The starting design is an antibody Fv modelled against a DUF4440 domain-containing protein from Streptococcus. Every structure and binding outcome here is computed rather than measured.

Target: MVEVVQKLSEKILAAIQTGNLQTVDSLISNNAVFVHMGVCLDKKGEFEAIEKGLIAVQKIDIAEEKTILSGATTIILRKLQLTAVVQGNEVTNPFVVAETYTKDNAGNWLLMSTTYTRIAIDYDDYHIS

Starting design: VH: QVQLVQSGAEVKKPGSSVKVSCKASGGTSSNYLYHWVRQAPGQGLEYLGYILTRNGNTNYNEKFKGRVTITADKSTSTAYMELSSLRSEDTAVYYCARRQIGAGKESPLYWGQGTMVTVSS VL: DVVMTQSPLSLPVTLGQPASISCRSSQSVVDDGGDTYLYWFQQRPGQSPRRLIYKVSNRDSGVPDRFSGSGSGTDFTLKISRVEAEDVGVYYCMQEVEMPHTFGQGTKLEIK

In silico complex, binder last:
């Protein structure tokens, strides 16, 4: 059950790093929202940002992961370092990333939101639990 | 220890194209950022664009409006810059510069020796 | 495009004396995360450019400590505490906050 959603998430993360989200389009709700340190994008905006290379994600280093299942909702929390090239600059940011999945009427899990929250304290001292 | 060796000087006619190569002789990373910059005689530096070798992402200075194409061949550790529809004002020394992406710290920026491209009729 | 304006454009200096180069951007060169993408390059006669300073004030490896960068917002300064003969060349500031990356006009440093 939890493993199904974790595998979907891994596919989405892999697609982000290739810059091609079309292969995971069916795994993402058309109503999905994406929050990047307070900047909100809808699904179209997120796909455009990734596919046009406005945020060229190069590497995602996951240090911790916690999965919470509650009925038709699954939340995956990750402590990670994300390396991207933005306008030709390499940036590495420490995040807690929250992904929320909802189960549709057919029993399929869809990504409904992703929230990137920058870790404000020393990365090595921060722990999800 | 990294050396970037660029192809030799070229003399071109207006309306033609030039393709400058930049071969790296060091480093084993799968991901580099190659910058291309030019300098007209007696003038300052002008940025052309970049390529990320891991996934081929490019970004170009809009001033060149589709005249510039930057590519890379990972198997030969070589980046290329092609400038088409050449004009006399494209006469310049063209430089490549490379840095490693994902090294965990600010990585060194290495420069090629420059390639003189002269556009004259 | 972000316009980078340097002053002076010509800087004759006596050996061993300090030098200071100003760079002003037409808009902020600070990104949403608070990093300032202001860089300094040196180009010695007949050579390729060399990065001296990244992100305002950080010296690249091998750059002598007589070079220092400072500034914030839109106003930045490169200082050389004691000019040496090897410092002759043209100095450029550059922003990397947005494409196209843009350079200042250059400051030609000469020994008088």
């Amino acid at each position: 059950m939890v493993e199904v959603v974790q595998k979907l998430s891994e596919k989405i993360l892999a697609a982000i790093q290739t810059g091609n989200l079309q292969t995971v389009d069916s795994l993402i709700s058309n109503n999905a929202v994406f929050v990047h340190m307070g900047v909100c994008l809808d699904k179209k905006g997120e796909f455009e940002a990734i596919e046009k290379g406005l945020i060229a994600v190069q590497k995602i280093d996951i240090a911790e992961e916690k999965t919470i299942l509650s009925g038709a909702t699954t939340i995956i929390l990750r402590k990670l370092q994300l390396t991207a090239v933005v306008q030709g600059n390499e940036v590495t940011n420490p995040f807690v990333v929250a992904e929320t999945y909802t189960k549709d009427n057919a029993g399929n899990w869809l990504l409904m939101s992703t929230t990137y929250t920058r870790i404000a304290i020393d990365y090595d001292d921060y722990h999800i639990s | 220890q990294v050396q970037l060796v660029q192809s030799g000087a070229e003399v071109k006619k207006p309306g033609s194209s030039v393709k400058v190569s930049c071969k790296a002789s060091g480093g084993t990373s799968s991901n580099y950022l190659y910058h291309w910059v030019r300098q007209a005689p007696g003038q300052g530096l002008e940025y052309l664009g970049y390529i990320l070798t891991r996934n081929g992402n490019t970004n170009y200075n809009e001033k060149f409006k589709g005249r510039v194409t930057i590519t890379a061949d990972k198997s030969t550790s070589t980046a290329y810059m092609e400038l088409s529809s050449l004009r006399s004002e494209d006469t310049a020394v063209y430089y490549c510069a490379r840095r490693q992406i994902g090294a965990g710290k600010e990585s060194p920026l290495y420069w090629g020796q420059g390639t003189m491209v002269t556009v004259s009729s | 495009d972000v316009v980078m304006t340097q002053s002076p454009l010509s800087l004759p200096v006596t050996l061993g004396q300090p030098a200071s180069i100003s760079c002003r951007s037409s808009q902020s060169v600070v990104d949403d995360g608070g990093d300032t993408y202001l860089y300094w390059f040196q180009q010695r006669p007949g050579q390729s450019p060399r990065r001296l300073i990244y992100k305002v004030s950080n010296r690249d490896s091998g750059v002598p400590d007589r070079f220092s960068g400072s500034g914030s917002g839109t106003d930045f300064t490169l200082k050389i505490s004691r000019v040496e003969a090897e410092d002759v060349g043209v100095y450029y500031c550059m922003q990397e906050v947005e494409m196209p990356h843009t350079f200042g006009q250059g400051t030609k440093l000469e020994i008088k």

Numbering runs sequentially along each chain. H: and L: mark the binder's heavy and light chains, and target residues carry no prefix.

The binder sits over the target's Gln87–Gly88 loop and its flanking strands. The heavy chain meets the loop and reaches Gln58, Val85 and Glu90, while the light chain meets the loop, Asn89 and Val91. Each candidate is built from and compared with the reference, the best design so far.

## Candidate 1: H:L52F

The binder is changed by H:L52F, and predicted binding is severely impaired. H:Leu52, in CDR-H2, rests against Val85. With phenylalanine, the binder cannot be placed reliably, perhaps because the ring is too bulky for this spot. Leucine stays.

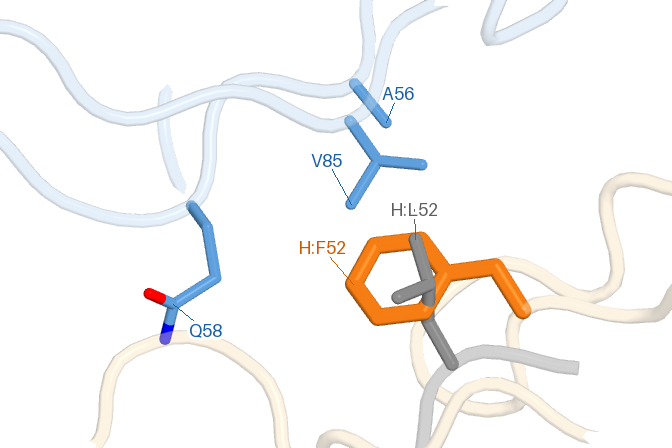
H:L52F near target Ala56, Gln58 and Val85, with the old side chain gray, the new one orange and target residues blue. The close-ups each come from a single predicted structure, whose polar contacts are dashed; only those that persist from model to model count as bonds in the text.

## Candidate 2: L:E96N

L:E96N is predicted to leave the binder about as potent as the reference. L:Glu96, in CDR-L3, hydrogen-bonds to Asn89 through its backbone. Asparagine instead lies against Asn89 and bonds through its side chain, apparently an even trade. The reference is unchanged.

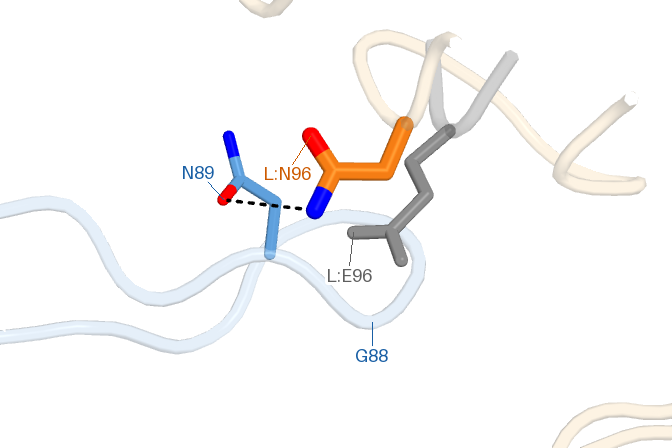
L:E96N beside target Gly88 and Asn89.

## Candidate 3: H:Y50N and H:G102L

Predicted affinity after H:Y50N and H:G102L is greatly reduced. H:Tyr50, in CDR-H2, covers Val85, Gln87 and Gly88 and hydrogen-bonds to the Gly88 backbone. In CDR-H3, the H:Gly102 backbone bonds to Glu90. The candidate has no dependable binding geometry, and either substitution could be responsible. Neither is kept.

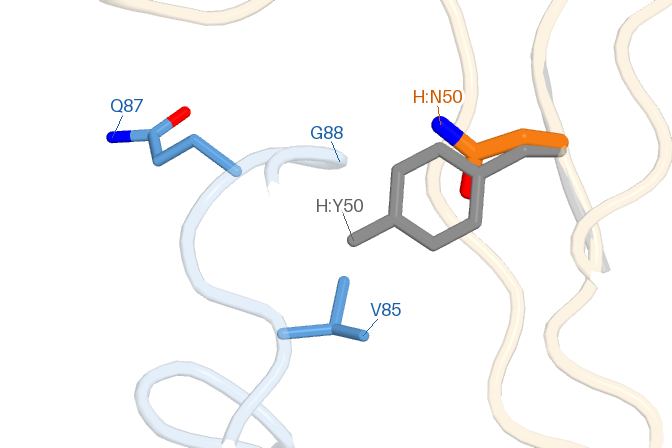
H:Y50N, laid onto the earlier design's pose, with target Val85, Gln87 and Gly88.

## Candidate 4: L:V29L and L:M99S

Checked in silico, L:V29L with L:M99S looks like a downgrade. L:Val29, in CDR-L1, makes no lasting target contact, whereas L:Met99, in CDR-L3, leans on Gln87 and bonds to it through the backbone. The candidate's placement is uncertain. Lost methionine packing and a disturbed CDR-L1 are both possible causes, and both substitutions are dropped.

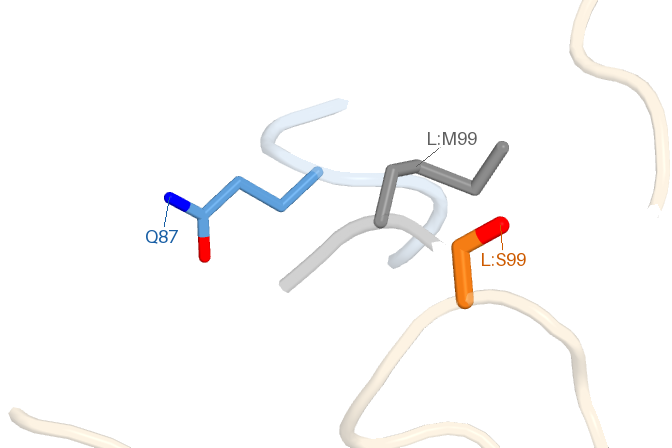
L:M99S beside target Gln87.

## Candidate 5: H:G102E

The modelled interface after H:G102E is plausibly far less stable. H:Gly102 brings its backbone close enough to bond with Glu90, and with glutamate no convincing complex emerges. A side chain here may crowd the loop, and a negative one could also repel Glu90. Glycine stays.

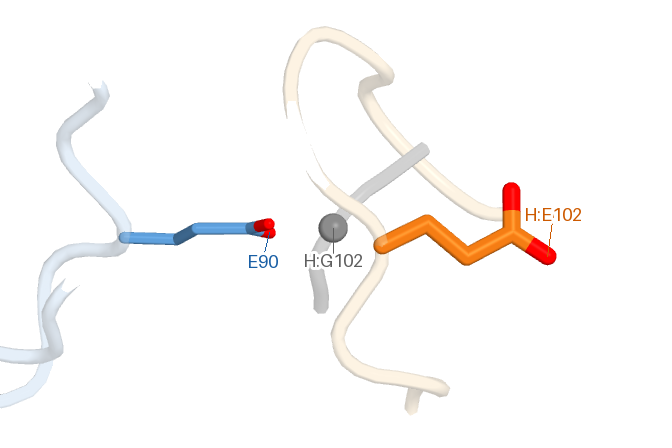
H:G102E beside target Glu90.

## Candidate 6: H:R54P and H:R99W

The binder receives H:R54P and H:R99W, and a large loss of predicted binding follows. H:Arg54, in CDR-H2, hydrogen-bonds to the Gln58 backbone, and H:Arg99, in CDR-H3, forms a salt bridge with Glu90. Proline cannot donate a hydrogen bond and tryptophan has no charge, but the candidate's geometry is unresolved and their effects cannot be separated. Both arginines remain.

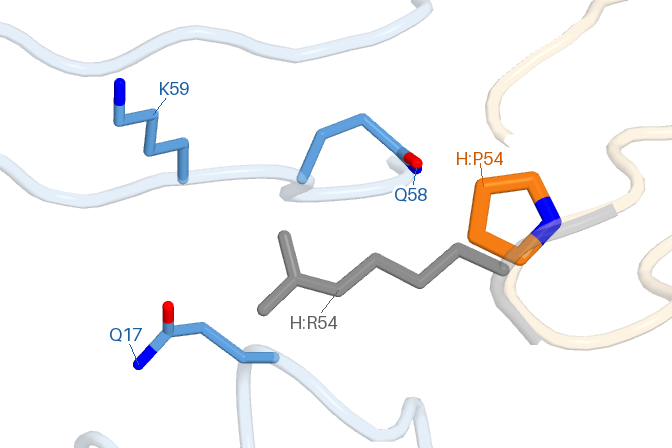
H:R54P near target Gln17, Gln58 and Lys59.

## Candidate 7: L:E96S

L:E96S is expected to make the binder more potent than the reference. Serine keeps the backbone hydrogen bond to Asn89 and adds one from its hydroxyl. Holding Asn89 both ways, which neither glutamate nor asparagine does, may explain the gain. Elsewhere, H:Leu52 now meets Gln58 and H:Tyr50 leaves Val85. This candidate becomes the reference.

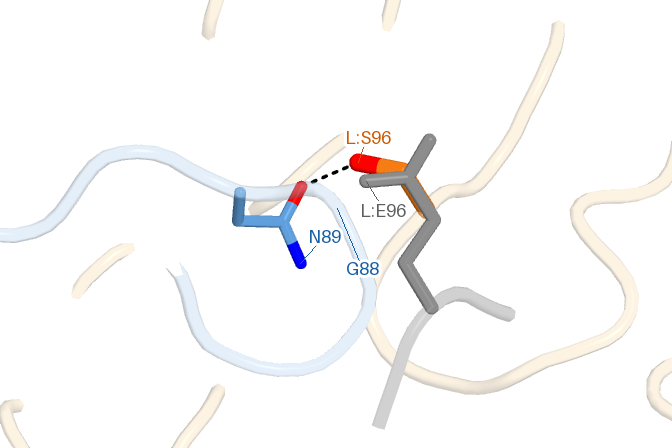
L:E96S beside target Gly88 and Asn89.

## Candidate 8: H:L52M

Computed affinity after H:L52M falls sharply. Leucine sits against Gln58 and Val85; methionine keeps Val85 but exchanges Gln58 for Ala56, while H:Leu33 also reaches Val85. These modest changes do not explain so large a drop. Taken with the phenylalanine result, it suggests that leucine's compact, branched shape matters beyond hydrophobicity. Leucine is retained.

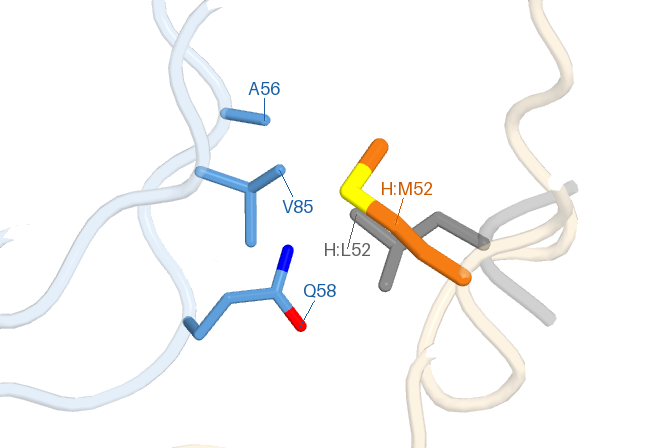
H:L52M among target Ala56, Gln58 and Val85.

## Candidate 9: H:I101L

In the predictions, H:I101L looks like a wash. At this CDR-H3 position, both isomers nestle against Gln58, Val85 and Glu90, so the site seems to accept either branching pattern. H:Leu52 loses touch with Gln58 at no evident cost. The reference keeps isoleucine.

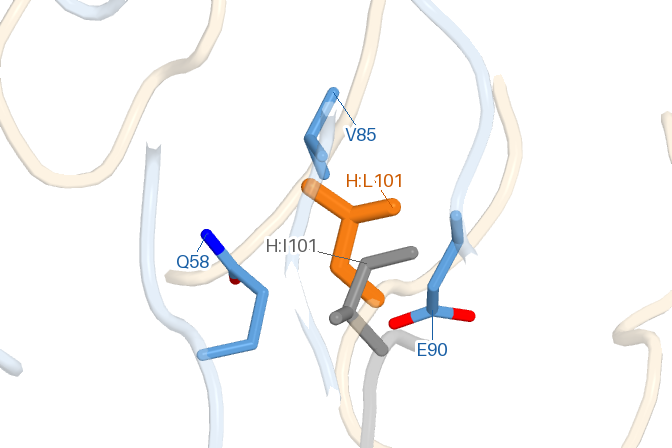
H:I101L among target Gln58, Val85 and Glu90.

## Candidate 10: H:N57F

With H:N57F, the modelled interface is plausibly more stable. H:Asn57, in CDR-H2, only grazes Glu51, Lys52, Gly53 and Ala56. Phenylalanine settles against all of them and Gly19 too. Glycines leave backbone exposed, and a broad ring probably covers this patch at the end of a helix better than a small amide does. The substitution joins L:E96S in the reference.

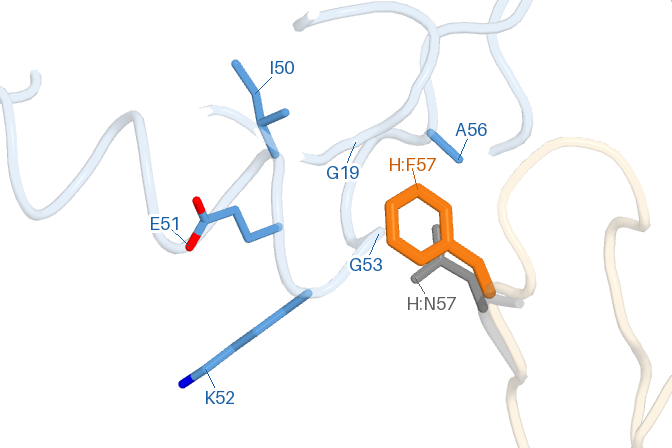
H:N57F with target Gly19, Ile50, Glu51, Lys52, Gly53 and Ala56.

## Candidate 11: H:Y50S

Changing the binder by H:Y50S has essentially no net effect on predicted binding. Tyrosine covers Gln87 and Gly88 and bonds to the Gly88 backbone, while serine merely brushes Gly88. The backbone bond from L:Ser96 to Asn89 also disappears.

Neighbours may compensate: H:Asn59 moves against Gln87 and Gly88, and H:Asn55 bonds to the Thr18 backbone. This tolerance hints that H:G102L harmed candidate 3, although the replacement for tyrosine and the background both differ. Tyrosine stays.

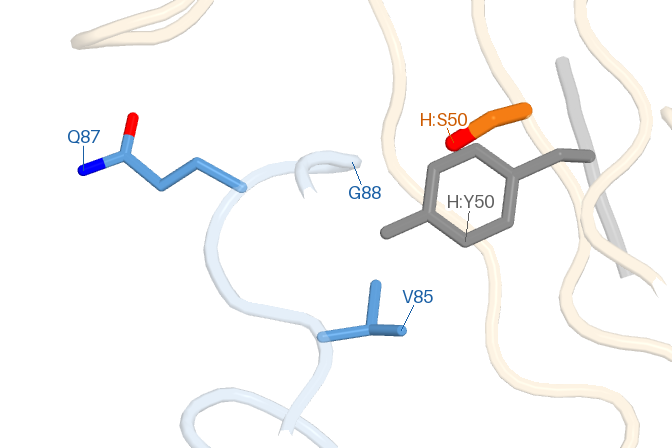
H:Y50S near target Val85, Gln87 and Gly88.

## Candidate 12: H:F57V

H:F57V may leave predicted potency about level with the reference. Of the patch under phenylalanine, valine touches only Gly53, and L:His101 picks up contact with Gly88. Broad coverage therefore seems dispensable, and the advantage over asparagine may lie in nonpolar character. Phenylalanine is carried forward.

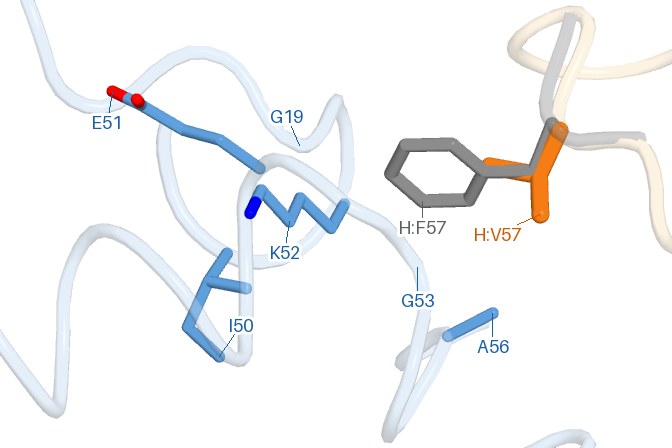
H:F57V with target Gly19, Ile50, Glu51, Lys52, Gly53 and Ala56.

## Candidate 13: L:H101F

Expected affinity after L:H101F is much lower. L:His101, in CDR-L3, hydrogen-bonds to the Gln87 backbone. Phenylalanine, lacking ring nitrogens, simply rests on Gly88, and the binder shifts. H:Tyr50 leaves Gln87 and H:Leu52 leaves Gln58, although H:Leu33 gains Val85 and H:Arg54 gains Thr18. The histidine's bond may help set the binder's orientation, and histidine remains.

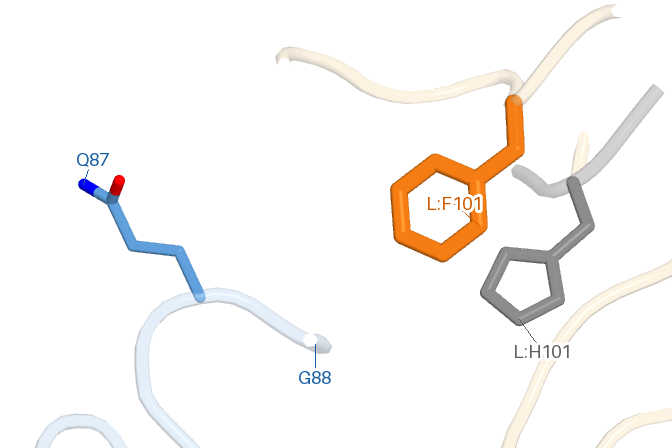
L:H101F beside target Gln87 and Gly88.

## Candidate 14: H:R99P

Assessed computationally, H:R99P looks like a step down. Proline touches Glu90 but cannot reproduce arginine's salt bridge. The binder moves, gaining contacts with Val85, Gly88 and Thr18, while H:Asn31, H:Leu52 and H:Arg54 give up interactions with Gln58. The new packing apparently does not repay those losses, and arginine is kept.

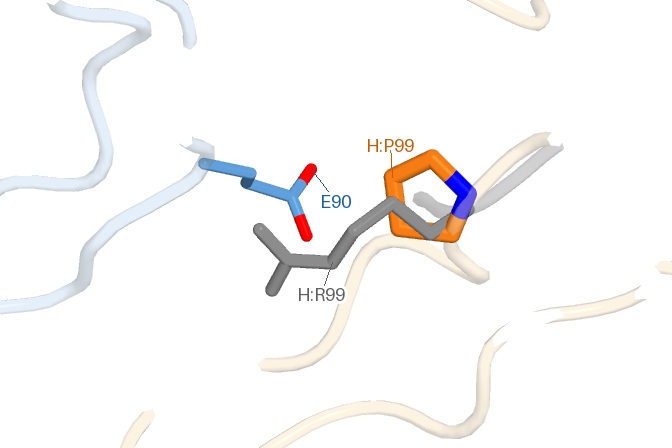
H:R99P beside target Glu90, with the old binder laid onto the new pose.

## Candidate 15: L:Y37H and L:Y39H

After L:Y37H and L:Y39H, the computed interface is plausibly more stable. Both positions lie in CDR-L1. L:His37 lies against Asn89 as tyrosine does, while L:His39 loses tyrosine's faint contact with it.

These local contacts do not explain the gain, which may arise farther away. H:Arg54 and H:Asn55 add hydrogen bonds to the backbones of Gln17 and Thr18, respectively, and the L:Gly33 backbone bonds to Arg118, although H:Gly102 loses a backbone bond to Lys59. Neither substitution can be credited alone, and both are kept.

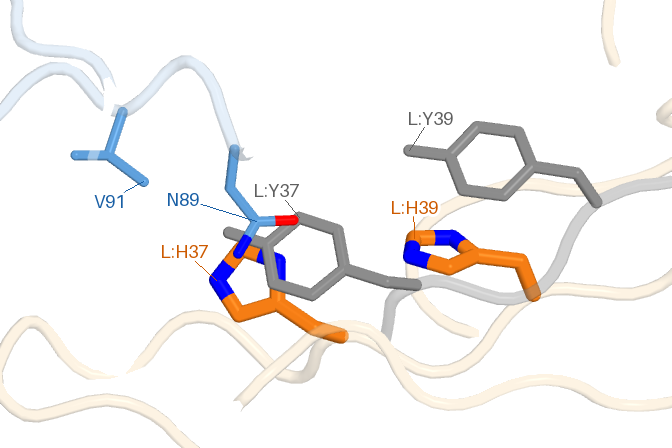
L:Y37H and L:Y39H near target Asn89 and Val91.

## What the predictions favor

The best design overall carries H:N57F, L:Y37H, L:Y39H and L:E96S, and is predicted to bind far better than the start, with a confidently modelled interface.

Final design: VH: QVQLVQSGAEVKKPGSSVKVSCKASGGTSSNYLYHWVRQAPGQGLEYLGYILTRNGFTNYNEKFKGRVTITADKSTSTAYMELSSLRSEDTAVYYCARRQIGAGKESPLYWGQGTMVTVSS VL: DVVMTQSPLSLPVTLGQPASISCRSSQSVVDDGGDTHLHWFQQRPGQSPRRLIYKVSNRDSGVPDRFSGSGSGTDFTLKISRVEAEDVGVYYCMQSVEMPHTFGQGTKLEIK

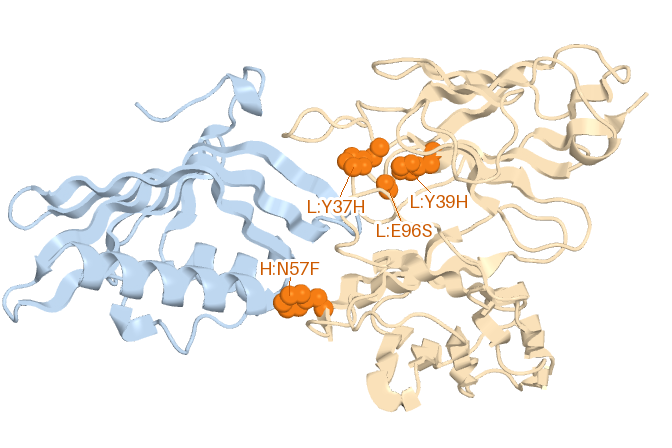
The final complex, with the target pale blue, the binder pale orange and side chains that differ from the start as orange spheres.

Along the target's Gln87–Glu90 stretch, the predictions favor well-placed polar partners: L:His101 for the Gln87 backbone, the small hydroxyl of L:Ser96 for Asn89, and the positive charge of H:Arg99 and the backbone of H:Gly102 for Glu90. They also prefer L:His37 and L:His39, as a pair, to tyrosines.

Nonpolar side chains complete the interface. Val85 is best served by H:Leu52, with isoleucine or leucine at H:101, and the Gly53 patch accepts phenylalanine or valine at H:57. H:Tyr50 can give way to serine despite its extensive contacts.

The substitutions to avoid are those that put a longer or aromatic side chain at H:52, introduce an acid at H:102, or trade the polar interactions of H:Arg99 and L:His101 for packing alone.